User: The target is the plasmid mobilization relaxosome protein MobC from Amycolatopsis.

Target sequence: MQHNETGVSAAGEVATEPARTRGHSQDGPRRPRTSLAYNDVEWSIIEQAAALDGRKPGSWASLAALDAARMRVSGVVLDRGVLSKLYLAVTDLSNQLAKIGGNLNDVAKHANSTHEVETVREQALAILERVRLRVVEARGLLAGLRHALR

Starting binder: MSVKEKLKRIEKHLDSLEKNLEEIAKLADELIKKLGDSEISKKIKKKISEDNKEVDKIIKTVEEIEKL

The predicted pose of the binder on its target:
């Protein structure tokens, strides 16, 4: 995990420009080491895999080589696709928590009848249940990542 | 910190988040019985704030793993 992060180039990075970004790891910034060579067919497969993971092809290939090395050296298996799904699920939790706070705050401030309070409470509890389901999803993704590590 | 240890950290934060969700649900049930109770509202806001912090920690740890 990176301890001193250096920002990559401006927002809206283009997936087709792998040489613009080097990335970082927890042990510092990455730098070029050597060229990798692929024919057109091999590169097309790499491009497709990178697109599935939402990464630039050069970045994807660099991480894939590192992941394979970690597997070989220490047996670490990391499914970056599952990790991306975990990130998205957790991000949705933040969004839903903001909705719960707003709904319950409105009840505390404005409700003048039992019916109005019950309606807002039911809405907040429905959002709470959605959040609970997202936590269950995140735990399942996490369990999958941990199982791969043994 | 290893990937295994980072995943344990994420699970710990999920545990804290889930505990607070249970408390928020209980407080929401109490709110209908004590309409306008500002102390219940303050407790709910505090638990939501704690959960937002837990979510931020999980996101940060996931980002750390992505940069390995």
């Amino acid at each position: 995990m990176q301890h001193n992060e250096t920002g990559v180039s401006a927002a809206g990075e283009v997936a087709t420009e792998p040489a613009r970004t080097r990335g970082h790891s927890q042990d510092g910034p990455r730098r070029p080491r050597t060229s990798l060579a692929y024919n057109d067919v091999e590169w097309s497969i790499i491009e497709q895999a990178a697109a599935l993971d939402g990464r630039k092809p050069g970045s994807w290939a660099s991480l894939a080589a590192l992941d394979a090395a970690r597997m070989r050296v220490s047996g670490v298996v990391l499914d970056r696709g599952v990790l991306s799904k975990l990130y998205l699920a957790v991000t949705d939790l933040s969004n839903q928590l903001a909705k719960i706070g707003g709904n319950l705050n409105d009840v505390a401030k404005h409700a003048n009848s039992t019916h109005e309070v019950e309606t807002v409470r039911e809405q907040a509890l429905a959002i709470l249940e959605r959040v609970r389901l997202r936590v269950v999803e995140a735990r399942g993704l996490l369990a999958g990542l941990r199982h791969a590590l043994r | 910190m290893s990937v295994k240890e980072k995943l344990k950290r994420i699970e710990k934060h999920l545990d804290s988040l889930e505990k607070n969700l249970e408390e928020i649900a209980k407080l929401a049930d109490e709110l209908i019985k004590k309409l306008g109770d500002s102390e219940i509202s303050k407790k709910i806001k505090k638990k939501i704030s704690e959960d937002n912090k837990e979510v931020d920690k999980i996101i940060k740890t996931v980002e750390e793993i992505e940069k390995l």

All structures and binding effects here are computed predictions, not laboratory measurements.

I would like to ask whether K6I+E64D in the binder is bad news for binding.

Reply: Yes, predicted binding is far worse. Binder K6, in helix 1, only grazes target Q26, and binder E64, in helix 2, has no steady partner. Yet the variant cannot be placed reliably on the target, a loss these contacts don't explain. The starting binder remains the working design.

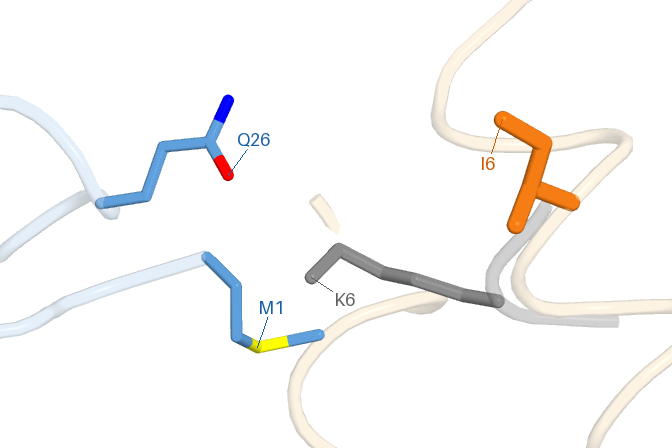
K6I overlaid on the earlier pose near target M1 and Q26, with the old side chain gray, the new one orange and target residues blue. Only one of the repeated predictions is pictured each time, with dashes for its possible hydrogen bonds; some don't hold up in repeat predictions, and the text doesn't count them.

User: For the K6I+D29E variant, which way does binding move?

Reply: Sharply downward in the prediction, with no dependable binding position. Binder D29 in helix 1 forms a salt bridge with target R121, which a longer glutamate might fit poorly. K6I is also present again, so neither substitution can be blamed alone.

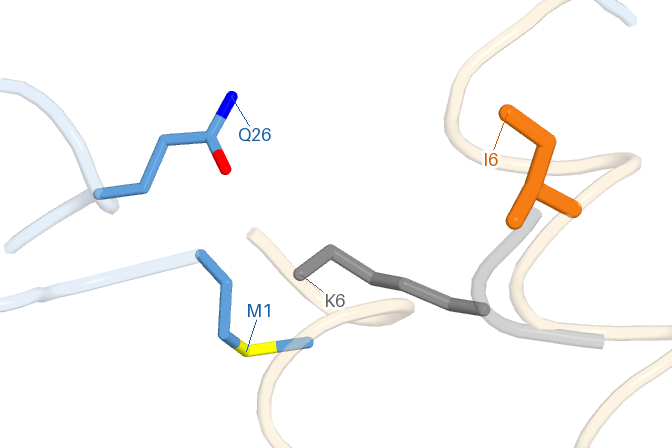
K6I overlaid on the earlier pose, beside target M1 and Q26.

User: Real talk, is L14D bad news for binding?

Reply: Yes, modelled binding suffers. Binder L14 in helix 1 rests against target A138 and R139. With aspartate there, the binder sits differently, and D14 forms salt bridges with target R130 and R134 and touches V131. The original arrangement probably needs a nonpolar side chain here.

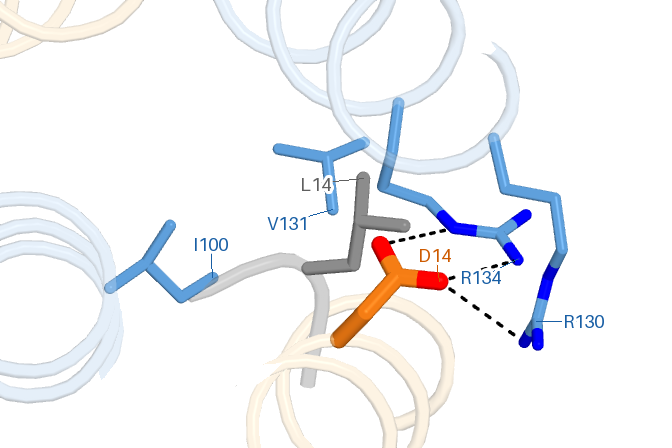
L14D near target R130, V131 and R134, with the old binder overlaid on the new pose.

User: Is E11Y bad news for the binder?

Reply: Yes, expected binding drops steeply. Binder E11 in helix 1 lies against target L142 and pairs with R146, whereas the variant has no reliable placement. Tyrosine is bulky and uncharged, so the lost salt bridge is a plausible cause.

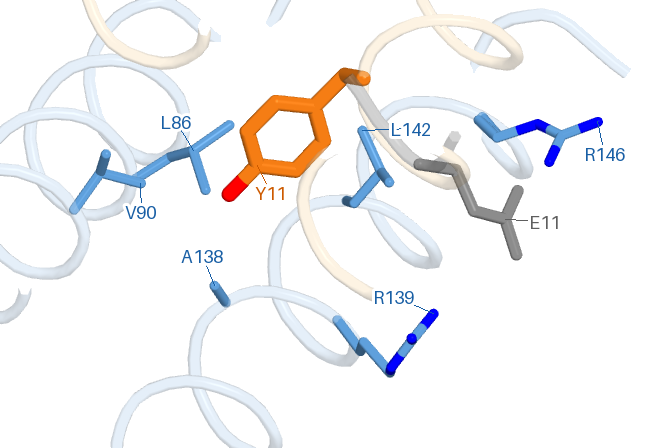
E11Y overlaid on the earlier pose, near target R139, L142 and R146.

User: For A25S, indicate the direction of any change in binding.

Reply: Essentially no change is predicted. Alanine and serine both just brush target L128 from helix 1. Binder I32 loses its packing with target V117, and binder K45 with target N105, at no evident cost. The substitution is not kept.

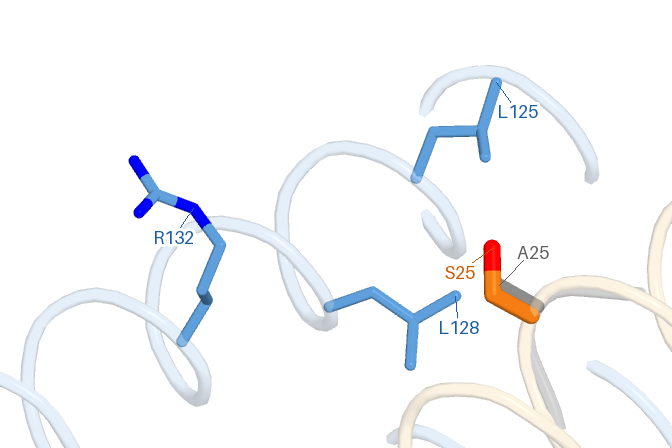
A25S beside target L125, L128 and R132.

User: Is E11M+I32V bad news?

Reply: Yes, computed binding suffers badly, and no clear pose emerges. Methionine cannot keep binder E11's salt bridge to target R146, while valine shortens binder I32, which meets target V117 and R121 from helix 1. The result fits a need for E11's charge, as with E11Y, but does not isolate it.

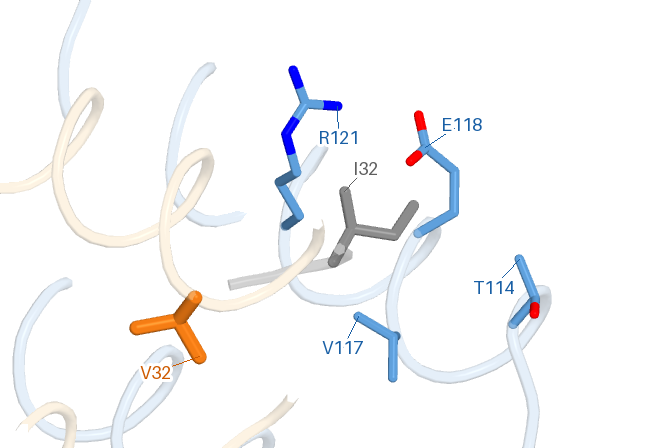
I32V overlaid on the earlier pose, near target V117, E118 and R121.

User: I would like to know whether I48V+E64L harms binding.

Reply: Yes, it is predicted to do great harm, leaving the binder's position uncertain. Binder I48 in helix 2 nestles against target I100, while binder E64 has no lasting contact. Valine may leave a gap, or leucine may expose a greasy surface to water.

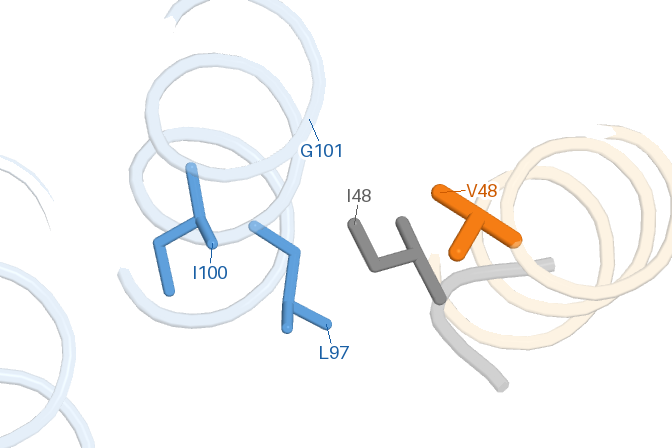
I48V overlaid on the earlier pose, near target L97, I100 and G101.

User: Which direction does binding take with E18M+D51V?

Reply: Far downward, as modelled. Binder E18 in helix 1 touches target V135 and forms a salt bridge with R139, and binder D51 in helix 2 lies against target L97. The variant has no trustworthy placement. Losing the salt bridge may matter, though both acids disappear together.

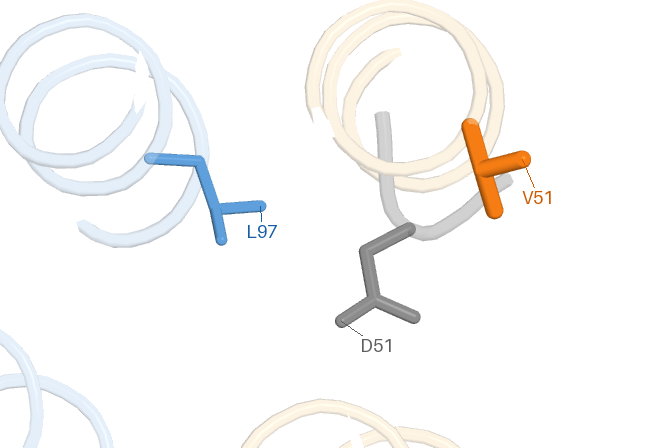
D51V overlaid on the earlier pose, beside target L97.

User: Plainly, is K6R+N52D bad news?

Reply: Yes, predicted binding weakens. Originally, binder K6 skims target Q26, and binder N52 in helix 2 skims target S94 and L97. The variant takes another pose, with R6 against target V107 and salt-bridged to D106. Binder D52 makes a salt bridge and a backbone hydrogen bond with target R139. These new pairings apparently don't make up for the original fit.

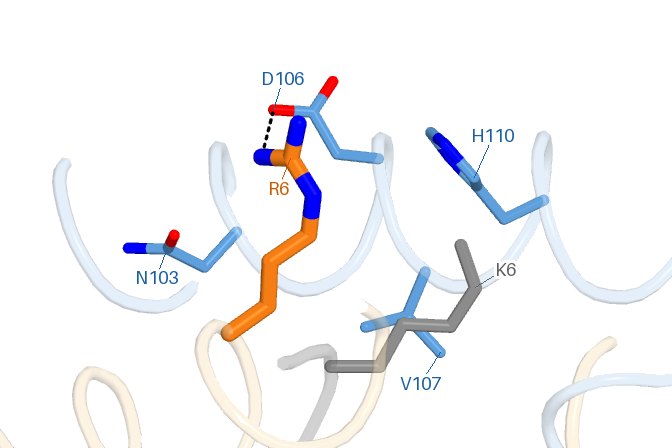
K6R near target D106 and V107, with the old binder overlaid on the new pose.

User: Would I32V+I58A be bad for binding?

Reply: Yes, the computed loss is large, and no pose is convincing. Binder I32 contacts target V117 and R121, and binder I58 in helix 2 covers target V90. Shrinking both probably removes useful packing, though their shares can't be separated.

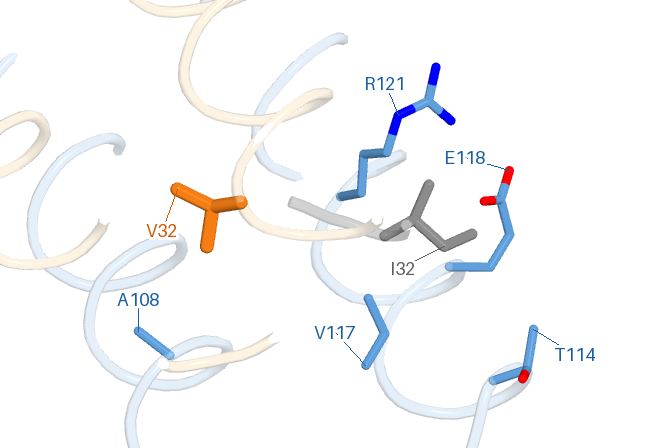
I32V overlaid on the earlier pose, near target T114, V117 and R121.

User: For K45S, what is the direction of any change?

Reply: Upward: predicted binding improves. Binder K45 in helix 2 leans on target N105 and hydrogen-bonds to it, whereas serine makes no steady contact. The contacts don't explain the gain, but they suggest that this hydrogen bond is dispensable. K45S enters the working design.

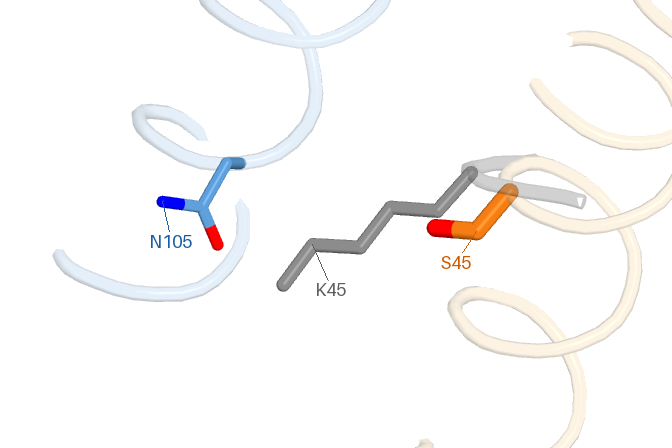
K45S beside target N105.

User: Real talk, does E18K hurt binding?

Reply: Yes, modelled binding falls a long way, with no reliable placement. Binder E18 sits against target V135 and pairs with R139. Lysine would put a positive charge beside that arginine, likely turning attraction into repulsion. E18M+D51V also fits a need for this acid.

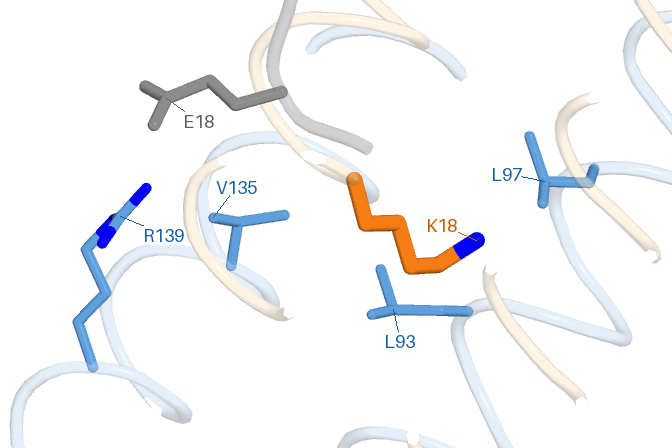
E18K overlaid on the earlier pose, near target V135 and R139.

User: I would like to ask whether A28L+N52M is bad news.

Reply: No, it's good news for predicted binding. In helix 1, binder A28 touches target L104, while L28 reaches target A124 and L125. Binder N52 only grazes target S94 and L97, while M52 settles against target L97 and A98.

Relative to the working design, binder I24 also gains contact with target L128, binder L31 with target V117, and binder D29 a salt bridge with target R121. The larger nonpolar side chains may fill spare room, though neither is tested alone. Both are carried forward.

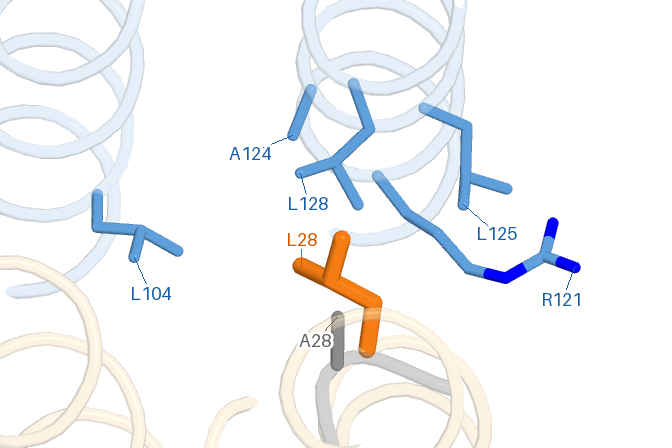
A28L among target L104, R121, A124, L125 and L128.

User: Indicate which way binding goes with K6R+I44K.

Reply: Steeply downward in the prediction, with no settled pose. Binder K6 has only a glancing contact with target Q26, but binder I44 in helix 2 presses against target L104. A charge at that nonpolar contact is a plausible cause, although K6R may contribute.

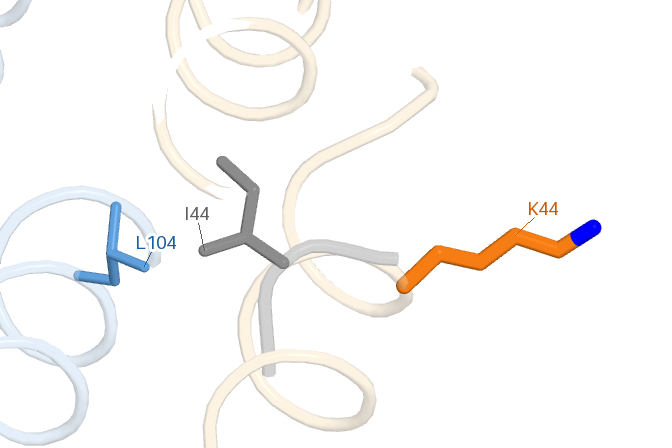
I44K overlaid on the earlier pose, beside target L104.

User: Is I32V+V55A bad news for binding?

Reply: No, expected binding rises. Binder V32 keeps isoleucine's contacts with target V117, E118 and R121. In helix 2, binder V55 sits against target V90, L93 and S94, which alanine hardly reaches. Elsewhere, binder L17 gains contact with target L93 and binder I59 with target T91, while binder L68 leaves target Q26.

Smaller side chains may let the helices seat better. I32V also appears in losing variants, so its effect can't be separated from its company. Both substitutions join the working design.

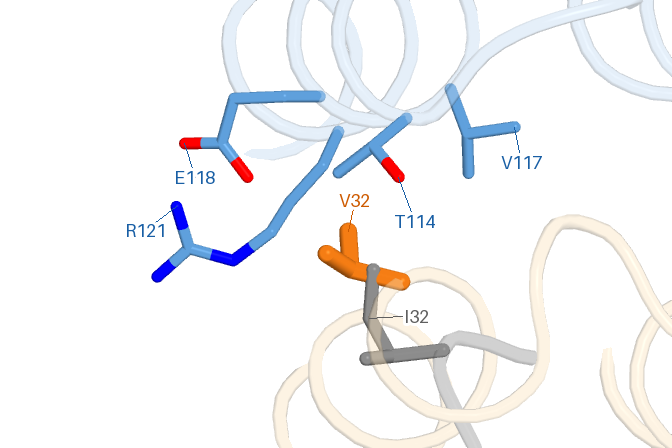
I32V among target T114, V117, E118 and R121.

User: I would like to know whether V3D+L7E is bad for binding.

Reply: Yes, computed binding is far worse. Early in helix 1, binder V3 meets target L149, and binder L7 meets target L142, L145 and R146. In the shifted pose, D3 touches target L83 and E7 forms a salt bridge with target R146. Binder I59 loses target T91, and target Y87 loses its packing with binder V62 and its hydrogen bond to binder E63. Acids seem poorly suited to this leucine-rich patch.

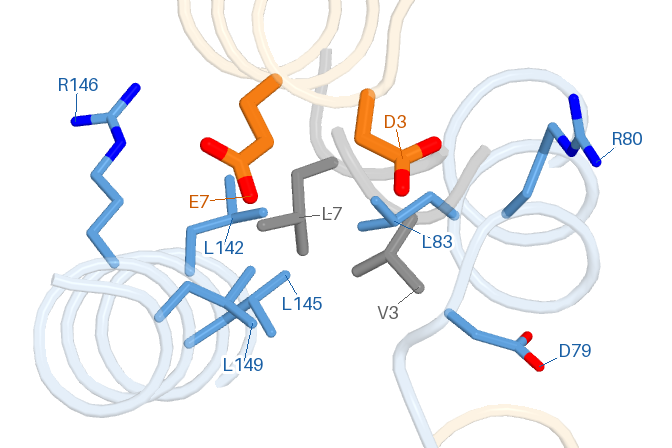
V3D+L7E near target L83, L142, L145, R146 and L149, with the old binder overlaid on the new pose.

User: For I65F, which way does binding move?

Reply: Sharply downward, as predicted. Binder I65, late in helix 2, fits against target L83, and the variant has no dependable placement. Phenylalanine is also nonpolar, so the size or shape of its ring is the likely problem.

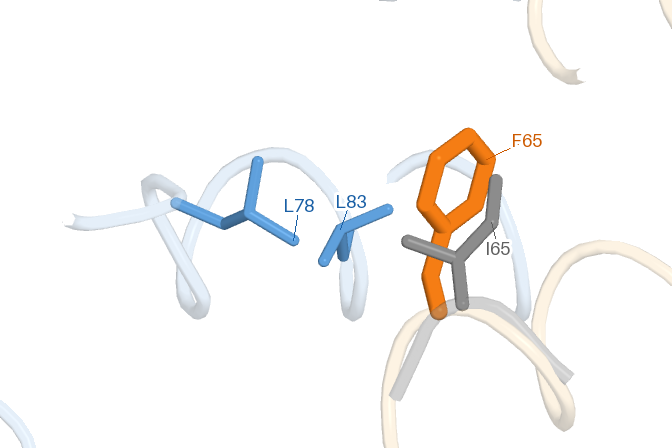
I65F overlaid on the earlier pose, beside target L78 and L83.

User: Plainly, is L17K bad news?

Reply: Yes, modelled binding suffers greatly. Both leucine and lysine reach target L93 from helix 1, but the pose shifts. Binder I59 loses target T91, binder I65 loses target L83, and binder E63 loses its hydrogen bond to target Y87. Accommodating a charge here may dislodge helix 2.

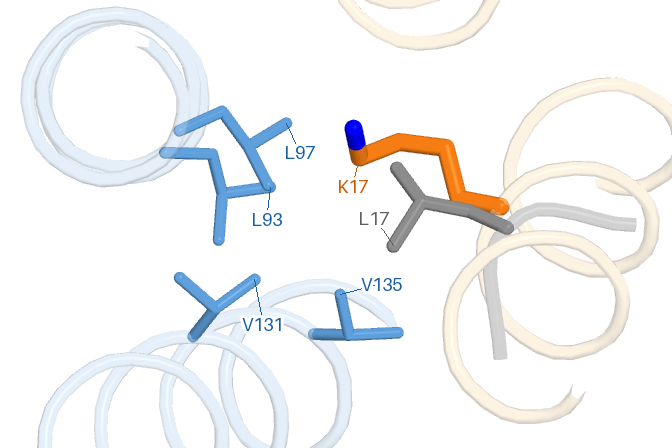
L17K among target L93, L97, V131 and V135.

User: Which design comes out best overall?

Reply: The working design with A28L+I32V+K45S+N52M+V55A. It is predicted to bind far better than the start, and its interface is modelled with confidence.

Final sequence: MSVKEKLKRIEKHLDSLEKNLEEIAKLLDELVKKLGDSEISKKISKKISEDMKEADKIIKTVEEIEKL

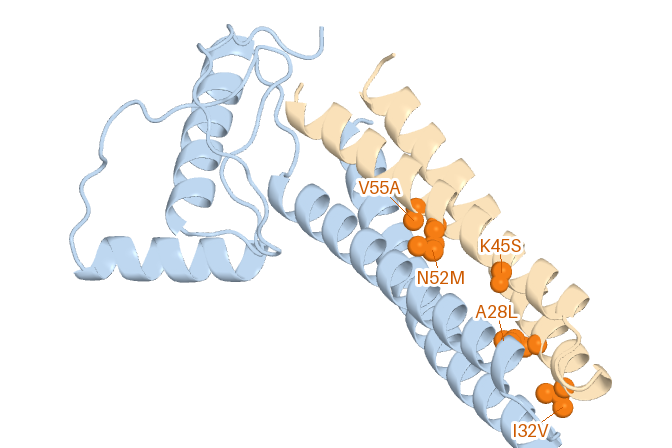
The whole final complex, with the target pale blue, the binder pale orange and side chains that differ from the start as orange spheres.

User: What does this target want from a binder?

Reply: The predictions favor a long nonpolar face spread over both binder helices. In helix 1, V3, L7 and L14 cover the target from A138 to L149, L17 meets target L93, L28 meets target A124 and L125, and V32 meets target V117. In helix 2, I44, I48, M52, I58 and I65 meet target L104, I100, L97, V90 and L83, respectively.

They also favor acids facing the target's arginines: binder E11 with R146, D15 and E18 with R139, and D29 with R121. The preferred size varies along the binder, with larger nonpolar side chains at 28 and 52, smaller ones at 32 and 55, and serine at 45. The first two preferences rest on paired substitutions.

The predictions argue against putting charges into the nonpolar face, giving up binder E11 or E18, or placing an aromatic ring at binder position 65. They also disfavor new salt bridges that come at the cost of the existing packing.